Biochemist: This site mixes charged side chains, exposed backbone and greasy patches across helices, strands and loops. How does an antibody cover the nonpolar parts while compensating polar groups for the water they lose? The target is a winged helix-turn-helix domain-containing protein from Bacteroidales, and the binder is an antibody Fv.

The target sequence: MDKTTIGVNAGIVWRTIDSSGRAWKYEELKKETKLSDRDLNAAIGWLARENKIEFDSEMPDGEEVMHVEMNVYF

The starting design: VH: EVQLVQSGAEVKKPGASVKVSCKASGYDFSYYKMHWVRQAPGQGLEWIGYILPVVGKPTYRRKFQGRVTMTADTSTSTVYMELSSLRSEDTAVYYCARVGASSGGRGHLHYWGQGTLVTVSS VL: DVQVTQSPSSLSASVGDRVTITCRSSQSLLYDTGKNVLSWYLHKPGKAPQLLIYEASTRASGVPDRFSGSGSGTDFTLTISSLQPEDFATYYCQQGLKNPWTFGQGTKVEIK

In silico complex, binder last:
């Protein structure tokens, strides 16, 4: 695992969320991207650091969901 | 098949509020943002904002901040847009709309409701 | 806010004519991967807007081949290669890159 790989995977994850037009649960995103937990979490961490991803909870008090704001681009 | 069906036309007096509904079917309602756009007579299209139903979190165009409230009812797959302190310039057709999925689902509105005419007159 | 401005505001044309409408954005609509977040809509009175083109040049599903979009950055064009009777309508460009999303003022295409 290195910075280049994490950055490439961050792009994959971001585009998966963005192109779908929807919010994603973690396990859905893992299935769609086919990334390992380690690679996916590193990519999510990259996106979080860059303010490229939003984390929210399903109502009421549900599982975490991830989405991309309309004015944020990778 | 994605369908968006809106509530019927409304006539209101200045200072009142209006609440327009948009019932969705044919997709996983909670996980897609629902946008609202309006068109006043003789005017162009104007974006108002959106709500993400799964979290109940709206985003409003600054012009409407403080006067607009968007809510979602996931049990009925329905989004509501309420506009308060109505003025004559709020007379418009109001549309709910959703982005296209899996075809570059950003920055454009593919599915539209039929529109709801709101008339504000004294 | 990003302003998008259409030209012309209206035009008269006959069935079979080639029609060109331009849209100019106050800021570049190109983002990192070479995509332009610019869309075109057709709108008839009493109907909802209909998406024609997104990402500047991609035709939406079910839109006839006579509609095409081009351009990049700040300058974009919608072309109707051979105008049909159902194409007399108002056309809007729309930028989706920046909050708030904004629409052009519209171009009314009328029968000559």
């Amino acid at each position: 695992m290195d910075k280049t790989t994490i950055g490439v995977n961050a792009g994959i994850v971001w585009r998966t969320i963005d192109s779908s037009g929807r919010a994603w649960k973690y396990e859905e995103l893992k299935k769609e991207t086919k990334l390992s937990d380690r690679d996916l979490n590193a990519a999510i961490g990259w996106l979080a650091r860059e303010n490229k991803i939003e984390f929210d909870s399903e109502m009421p008090d549900g599982e975490e969901v991830m989405h991309v704001e309309m004015n944020v681009y990778f | 098949e994605v369908q968006l069906v809106q509530s019927g036309a409304e006539v209101k007096k200045p200072g009142a509020s209006v609440k327009v509904s948009c019932k969705a079917s044919g997709y996983d309602f909670s996980y897609y943002k629902m946008h609202w756009v309006r068109q006043a007579p003789g005017q162009g299209l104007e974006w108002i904002g959106y709500i993400l139903p799964v979290v109940g979190k709206p985003t409003y165009r600054r012009k409407f901040q403080g006067r607009v409230t968007m809510t979602a009812d996931t049990s009925t797959s329905t989004v509501y847009m309420e506009l308060s302190s109505l003025r004559s310039e709020d007379t418009a057709v109001y549309y709910c709309a959703r982005v296209g999925a899996s075809s570059g689902g950003r920055g454009h509105l593919h599915y539209w409701g039929q529109g709801t005419l709101v008339t504000v007159s004294s | 806010d990003v302003q998008v401005t259409q030209s012309p505001s209206s035009l008269s044309a006959s069935v079979g004519d080639r029609v060109t409408i331009t849209c100019r954005s106050s800021q570049s609509l190109l983002y990192d991967t070479g995509k332009n977040v610019l869309s075109w809509y057709l709108h008839k009175p009493g109907k909802a807007p209909q998406l024609l083109i997104y990402e500047a040049s991609t035709r939406a599903s079910g839109v006839p081949d006579r509609f095409s979009g081009s351009g990049s950055g700040t300058d974009f064009t919608l072309t109707i290669s051979s105008l049909q009777p159902e194409d007399f309508a108002t056309y809007y460009c729309q930028q989706g890159l920046k909050n708030p999303w904004t629409f052009g003022q519209g171009t009314k295409v009328e029968i000559k």

Structural biologist: Every structure and binding outcome here is computed, with nothing measured. Numbering runs sequentially along each chain and follows no antibody scheme. Each step modifies the best design so far and is compared with it.

Biochemist: What does light-chain N99->D, in CDR-L3, do?

Structural biologist: It is predicted to be neutral, so asparagine stays. Aspartate loses the backbone hydrogen bond to target N71 and only grazes M70 and N71. A new contact between heavy-chain V54 and target V65 may compensate.

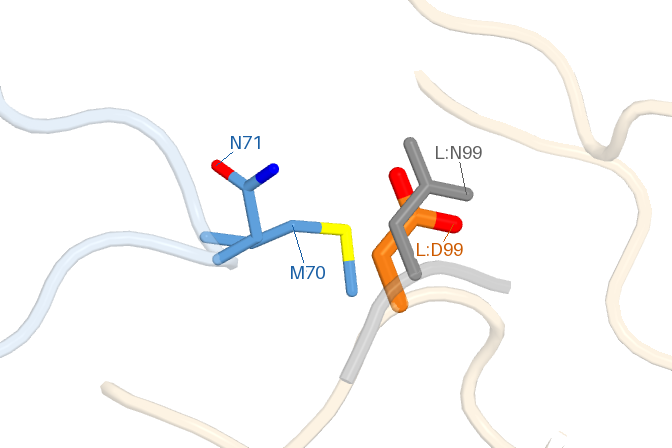
Light-chain N99->D beside target M70 and N71, with the old side chain gray, the new one orange and target residues blue. Dashes in these pictures mark polar contacts in a single prediction; the text goes by what most predictions agree on, which may be fewer bonds.

Biochemist: And heavy-chain S102->Y, in CDR-H3?

Structural biologist: Predicted binding is about the same, and serine remains. Serine brushes target S19 and S20, and the much larger ring merely brushes S19.

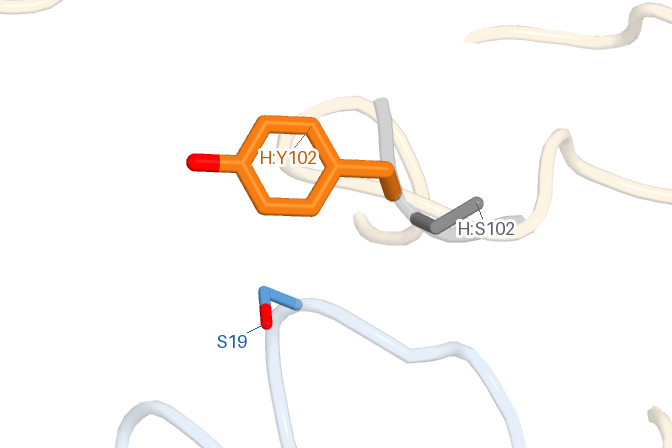
Heavy-chain S102->Y near target S19.

Biochemist: What about heavy-chain D28->Y and V55->I with light-chain L97->Q?

Structural biologist: Predicted binding is far weaker, so all are dropped. Beforehand, heavy-chain D28 grazes target R22, heavy-chain V55 rests on target D56, and light-chain L97 holds target Y73 through packing and a backbone hydrogen bond. The variant cannot be placed reliably, leaving the cause unresolved.

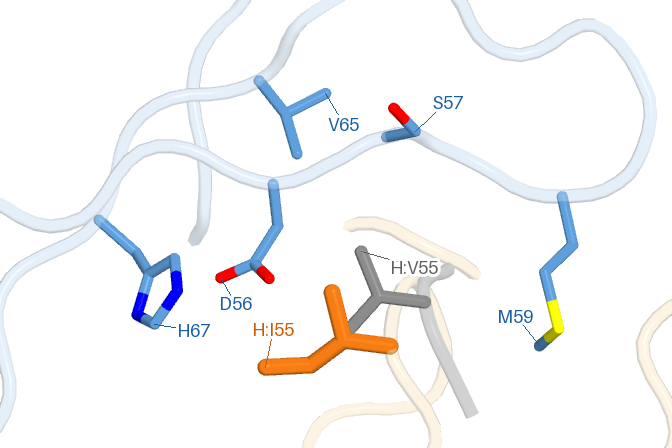
Heavy-chain V55->I among target D56, S57, M59, V65 and H67.

Biochemist: How does heavy-chain G105->A fare?

Structural biologist: It is predicted to be neutral and is not kept. The CDR-H3 glycine's backbone hydrogen bond to target S19 disappears, but heavy-chain K33 gains one to target G21, perhaps an even trade.

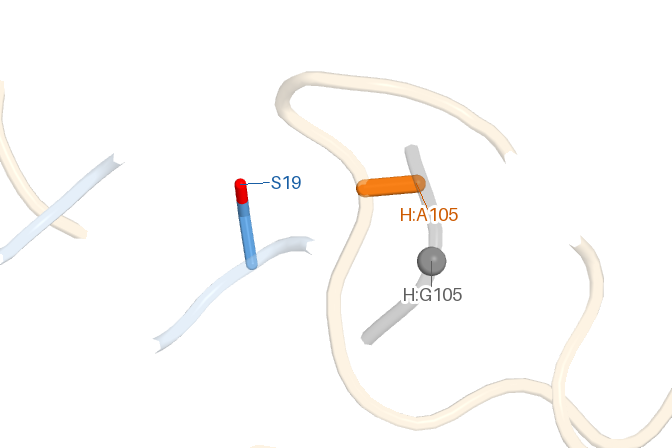
Heavy-chain G105->A near target S19, with the old binder laid onto the new pose.

Biochemist: Suppose heavy-chain V55->I accompanies light-chain Y31->R?

Structural biologist: The pair is predicted to diminish binding and is discarded. It removes a CDR-L1 ring that lies against target W14 and Y73. Losing aromatic packing could hurt, but the variant's placement is uncertain, and the isoleucine could also be responsible.

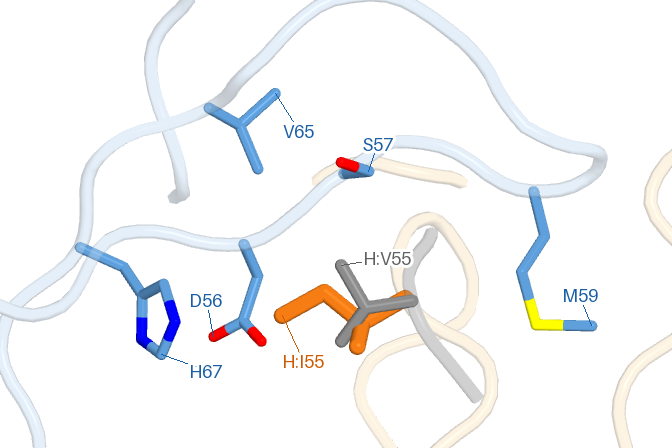
Heavy-chain V55->I with target D56, S57, M59, V65 and H67.

Biochemist: What happens with light-chain N99->T?

Structural biologist: Predicted binding is stronger, making this the best design so far. Threonine preserves the packing against target M70 and N71 and the backbone hydrogen bond to N71, then adds a side-chain bond to N71. Its branched shape may hold the hydroxyl in position. Heavy-chain K33 and H35 also replace heavy-chain W47 against target M70.

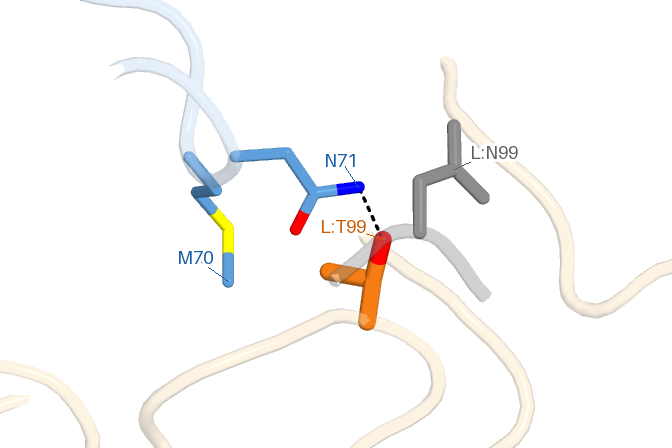
Light-chain N99->T beside target M70 and N71.

Biochemist: And heavy-chain L52->Q and V54->K with light-chain W101->V?

Structural biologist: That step is predicted to be strongly deleterious and is dropped. The original CDR-H2 pair covers target A23, H67, E58 and V65, while the tryptophan meets target M70. Lost nonpolar packing is plausible, though there is no dependable model of the new complex.

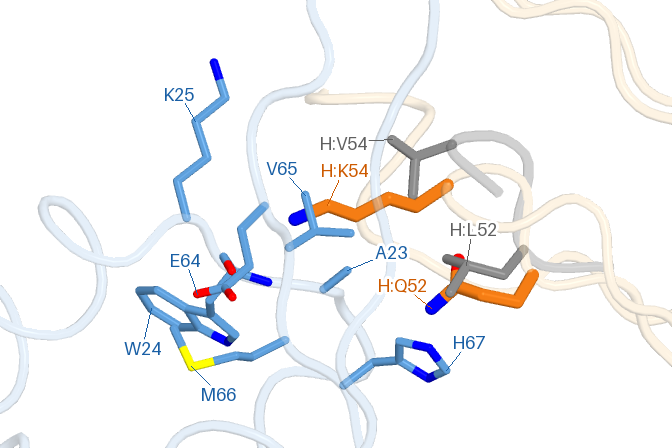
Heavy-chain V54->K and L52->Q laid onto the earlier design's pose, with target A23, W24, K25 and E64 through H67.

Biochemist: What does heavy-chain S102->L do?

Structural biologist: Predicted binding hardly moves, so serine stays. Leucine settles against target S20 where serine only skims S19, apparently too little to matter.

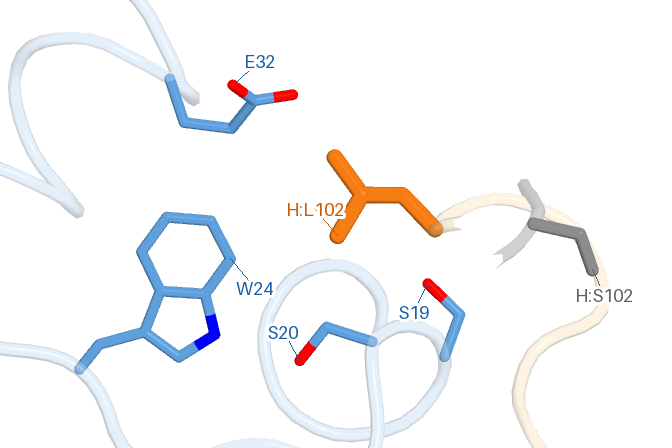
Heavy-chain S102->L near target S19, S20, W24 and E32.

Biochemist: And heavy-chain R106->K, in the same loop?

Structural biologist: It is predicted to be neutral and is not adopted here. Lysine gives up arginine's contacts with target W14, M70 and Y73, but gains a backbone hydrogen bond to S19. Both form a salt bridge with target D18, which may be what counts.

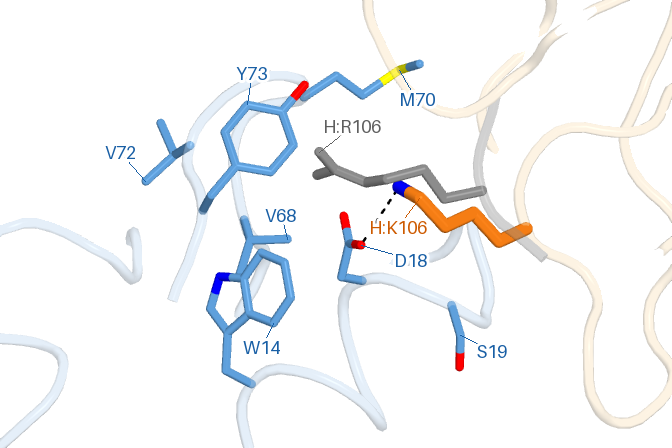
Heavy-chain R106->K with target W14, D18, S19, M70 and Y73.

Biochemist: How about light-chain T33->Y, in CDR-L1?

Structural biologist: Predicted binding is essentially unchanged, and threonine remains. Either side chain leans on target R15, and the ring finds no new partner.

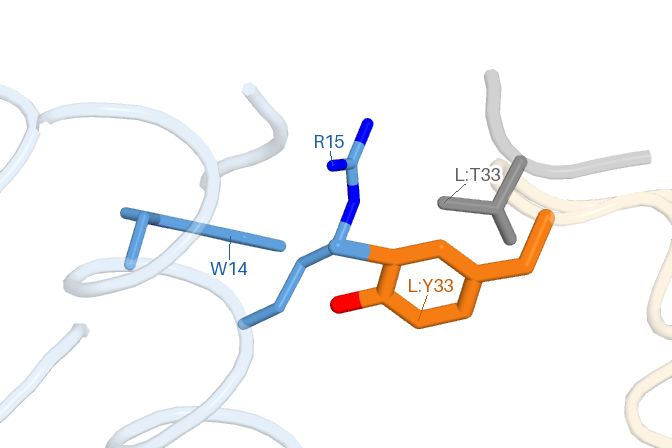
Light-chain T33->Y beside target W14 and R15.

Biochemist: What of heavy-chain Y31->E and Y32->F with light-chain G96->M?

Structural biologist: Together they are predicted to diminish binding, and none is kept. In CDR-H1, glutamate gains a salt bridge to target R22 but loses tyrosine's broad packing and sits near target E28 and E58, which probably repel it. Phenylalanine still meets R22, while methionine loses glycine's faint touch on target Y73. No substitution is isolated as the cause.

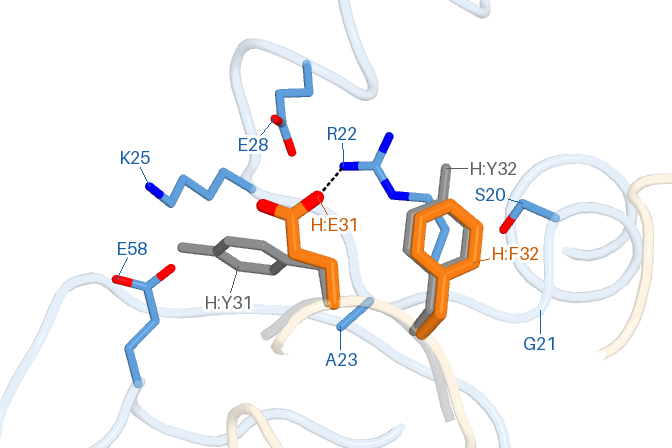
Heavy-chain Y31->E and Y32->F among target R22, A23, K25, E28 and E58.

Biochemist: And heavy-chain V55->N with light-chain T99->S?

Structural biologist: Predicted binding is weaker, so both are dropped. Asparagine adds a hydrogen bond to target D56, but serine loses threonine's bonds to target N71 and most of its packing. That suggests threonine's methyl group matters, although the paired substitution clouds the inference.

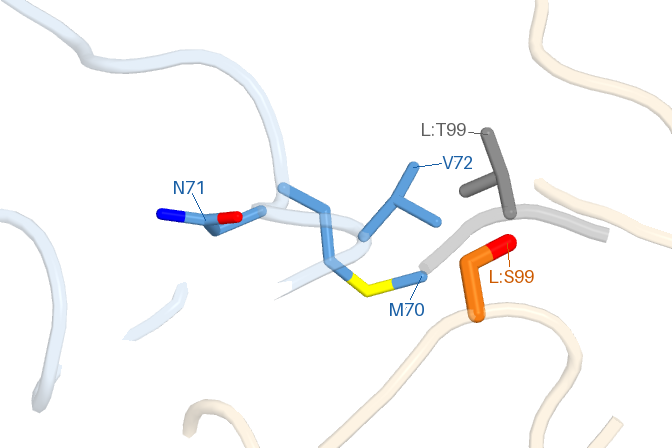
Light-chain T99->S near target M70, N71 and V72.

Biochemist: What if heavy-chain S102->L and R106->K join light-chain N36->Y?

Structural biologist: The combination is predicted to boost binding, and all three carry forward. Lysine again pairs with target D18 and bonds to the S19 backbone, while neither leucine nor tyrosine touches the target consistently. Elsewhere, heavy-chain K33 gains target G21 and light-chain Y31 gains target R15. Each heavy-chain substitution is predicted to be neutral alone, so the tyrosine or the combination may reshape the loops; the contacts do not settle it.

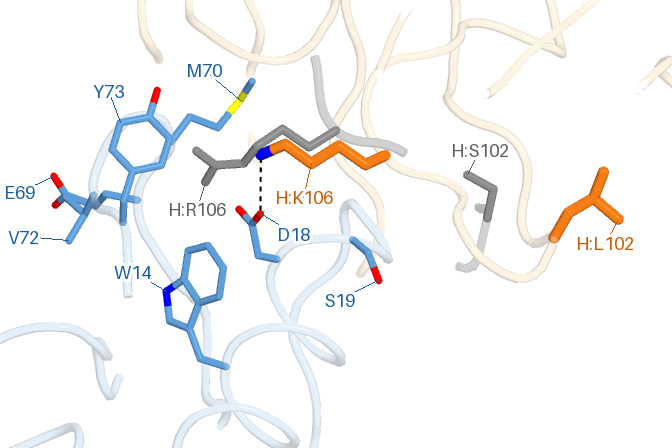
Heavy-chain R106->K and S102->L with target W14, D18, S19, M70 and Y73.

Biochemist: How do heavy-chain K33->D and G105->A fare?

Structural biologist: They are predicted to be deleterious and are discarded. Aspartate retains lysine's contacts with target G21, while alanine again loses the backbone bond to target S19. Alanine's earlier neutrality casts suspicion on the charge reversal, but the surrounding design now differs.

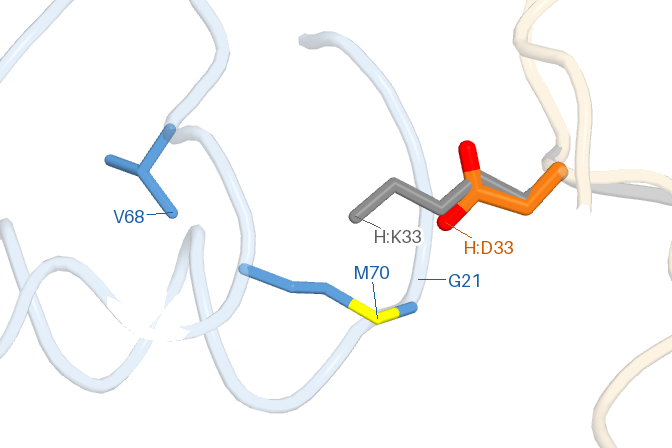
Heavy-chain K33->D near target G21, V68 and M70.

Biochemist: And heavy-chain V99->W with light-chain T99->N?

Structural biologist: Predicted binding is weaker, and neither stays. Tryptophan covers target S19 through G21, a stretch valine hardly reaches, and bonds to the S19 backbone. Asparagine, however, loses threonine's hydrogen bonds to target N71. That loss may outweigh the gain, or the bulky ring may carry its own cost.

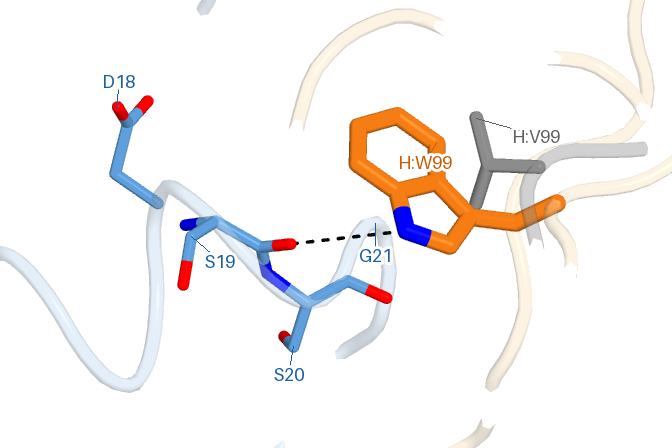
Heavy-chain V99->W beside target D18, S19, S20 and G21.

Biochemist: What about heavy-chain Y31->F and Y32->E with light-chain L97->D?

Structural biologist: This step is predicted to be neutral and is not adopted. Phenylalanine preserves tyrosine's contacts, glutamate adds a salt bridge to target R22, and aspartate hydrogen-bonds to target Y73. Stripping water from the new charges may cancel their benefit.

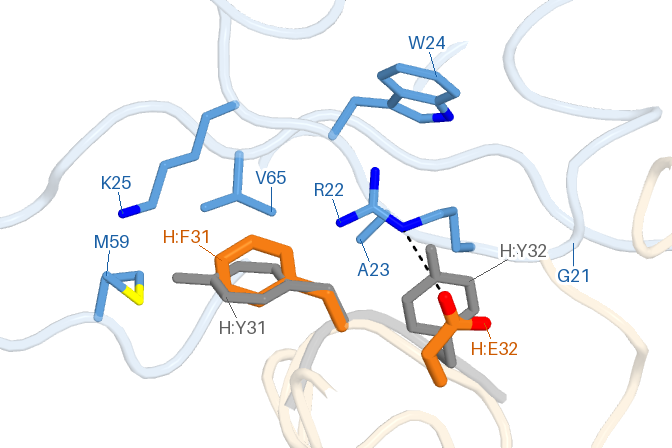
Heavy-chain Y31->F and Y32->E among target R22, A23, K25 and V65.

Biochemist: And heavy-chain Y31->V with light-chain K98->L?

Structural biologist: The pair is predicted to be beneficial, and both are kept. Valine gives up target K25 and V65 but retains the packing and backbone bond at A23, while heavy-chain S30 gains a hydrogen bond to target E58. In CDR-L3, leucine lies against target N71 and Y73, where lysine meets only Y73. Either substitution could supply the gain.

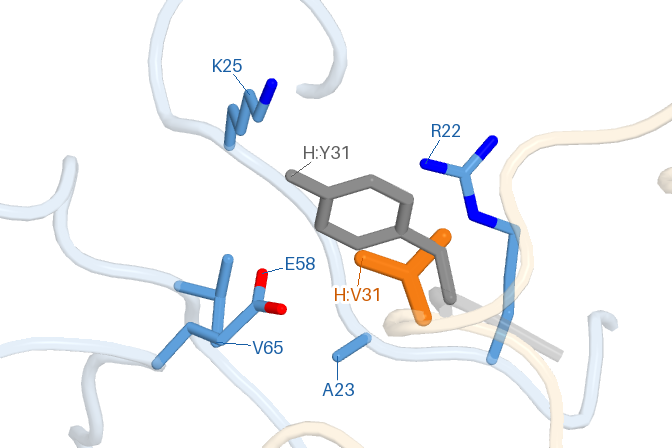
Heavy-chain Y31->V with target R22, A23, K25, E58 and V65.

Biochemist: What does light-chain D32->P do?

Structural biologist: Predicted binding is similar, so aspartate stays. Proline trades the salt bridge with target R15 for added packing against W14 and Y73, seemingly a balanced exchange.

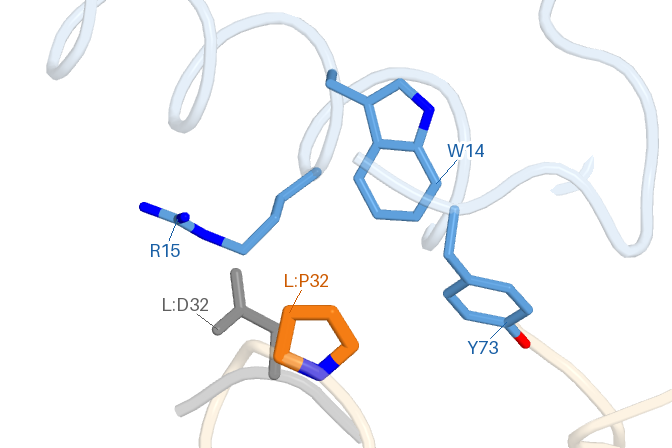
Light-chain D32->P beside target W14, R15 and Y73.

Biochemist: Which design comes out best overall?

Structural biologist: The one carrying heavy-chain Y31->V, S102->L and R106->K with light-chain N36->Y, K98->L and N99->T. Its predicted binding is far stronger than the starting design's, and its interface is modelled with confidence.

Its sequence: VH: EVQLVQSGAEVKKPGASVKVSCKASGYDFSVYKMHWVRQAPGQGLEWIGYILPVVGKPTYRRKFQGRVTMTADTSTSTVYMELSSLRSEDTAVYYCARVGALSGGKGHLHYWGQGTLVTVSS VL: DVQVTQSPSSLSASVGDRVTITCRSSQSLLYDTGKYVLSWYLHKPGKAPQLLIYEASTRASGVPDRFSGSGSGTDFTLTISSLQPEDFATYYCQQGLLTPWTFGQGTKVEIK

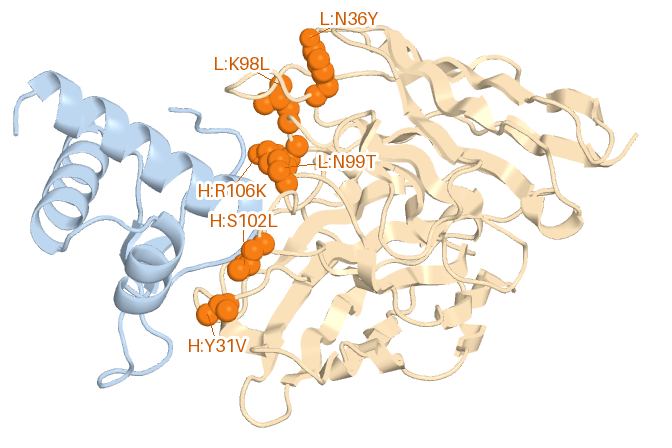
The whole final complex, with the target pale blue, the binder pale orange and side chains that differ from the start as orange spheres.

Biochemist: So what does this target want from a binder?

Structural biologist: The predictions most clearly favor threonine at light-chain 99, hydrogen-bonding to target N71 while touching M70. Around it they favor nonpolar and aromatic cover: heavy-chain Y50 and light-chain W101 on target M70, light-chain L97 and L98 near target Y73, and light-chain Y31 on target W14. Either lysine or arginine at heavy-chain 106 supplies a positive partner for target D18.

Heavy-chain 31 bonds to target A23 through its backbone and accommodates valine or an aromatic ring. The aliphatic heavy-chain L52, V54 and V55 cover the target's strands, and heavy-chain L102 ends up against target R22 and W24.

The predictions lean against acidic residues at heavy-chain 31 or 33, polar replacements for those aliphatic CDR-H2 residues, and removing the rings of light-chain Y31 or W101, though these warnings all rest on combined substitutions. Extra bulk or another salt bridge does not by itself ensure stronger predicted binding.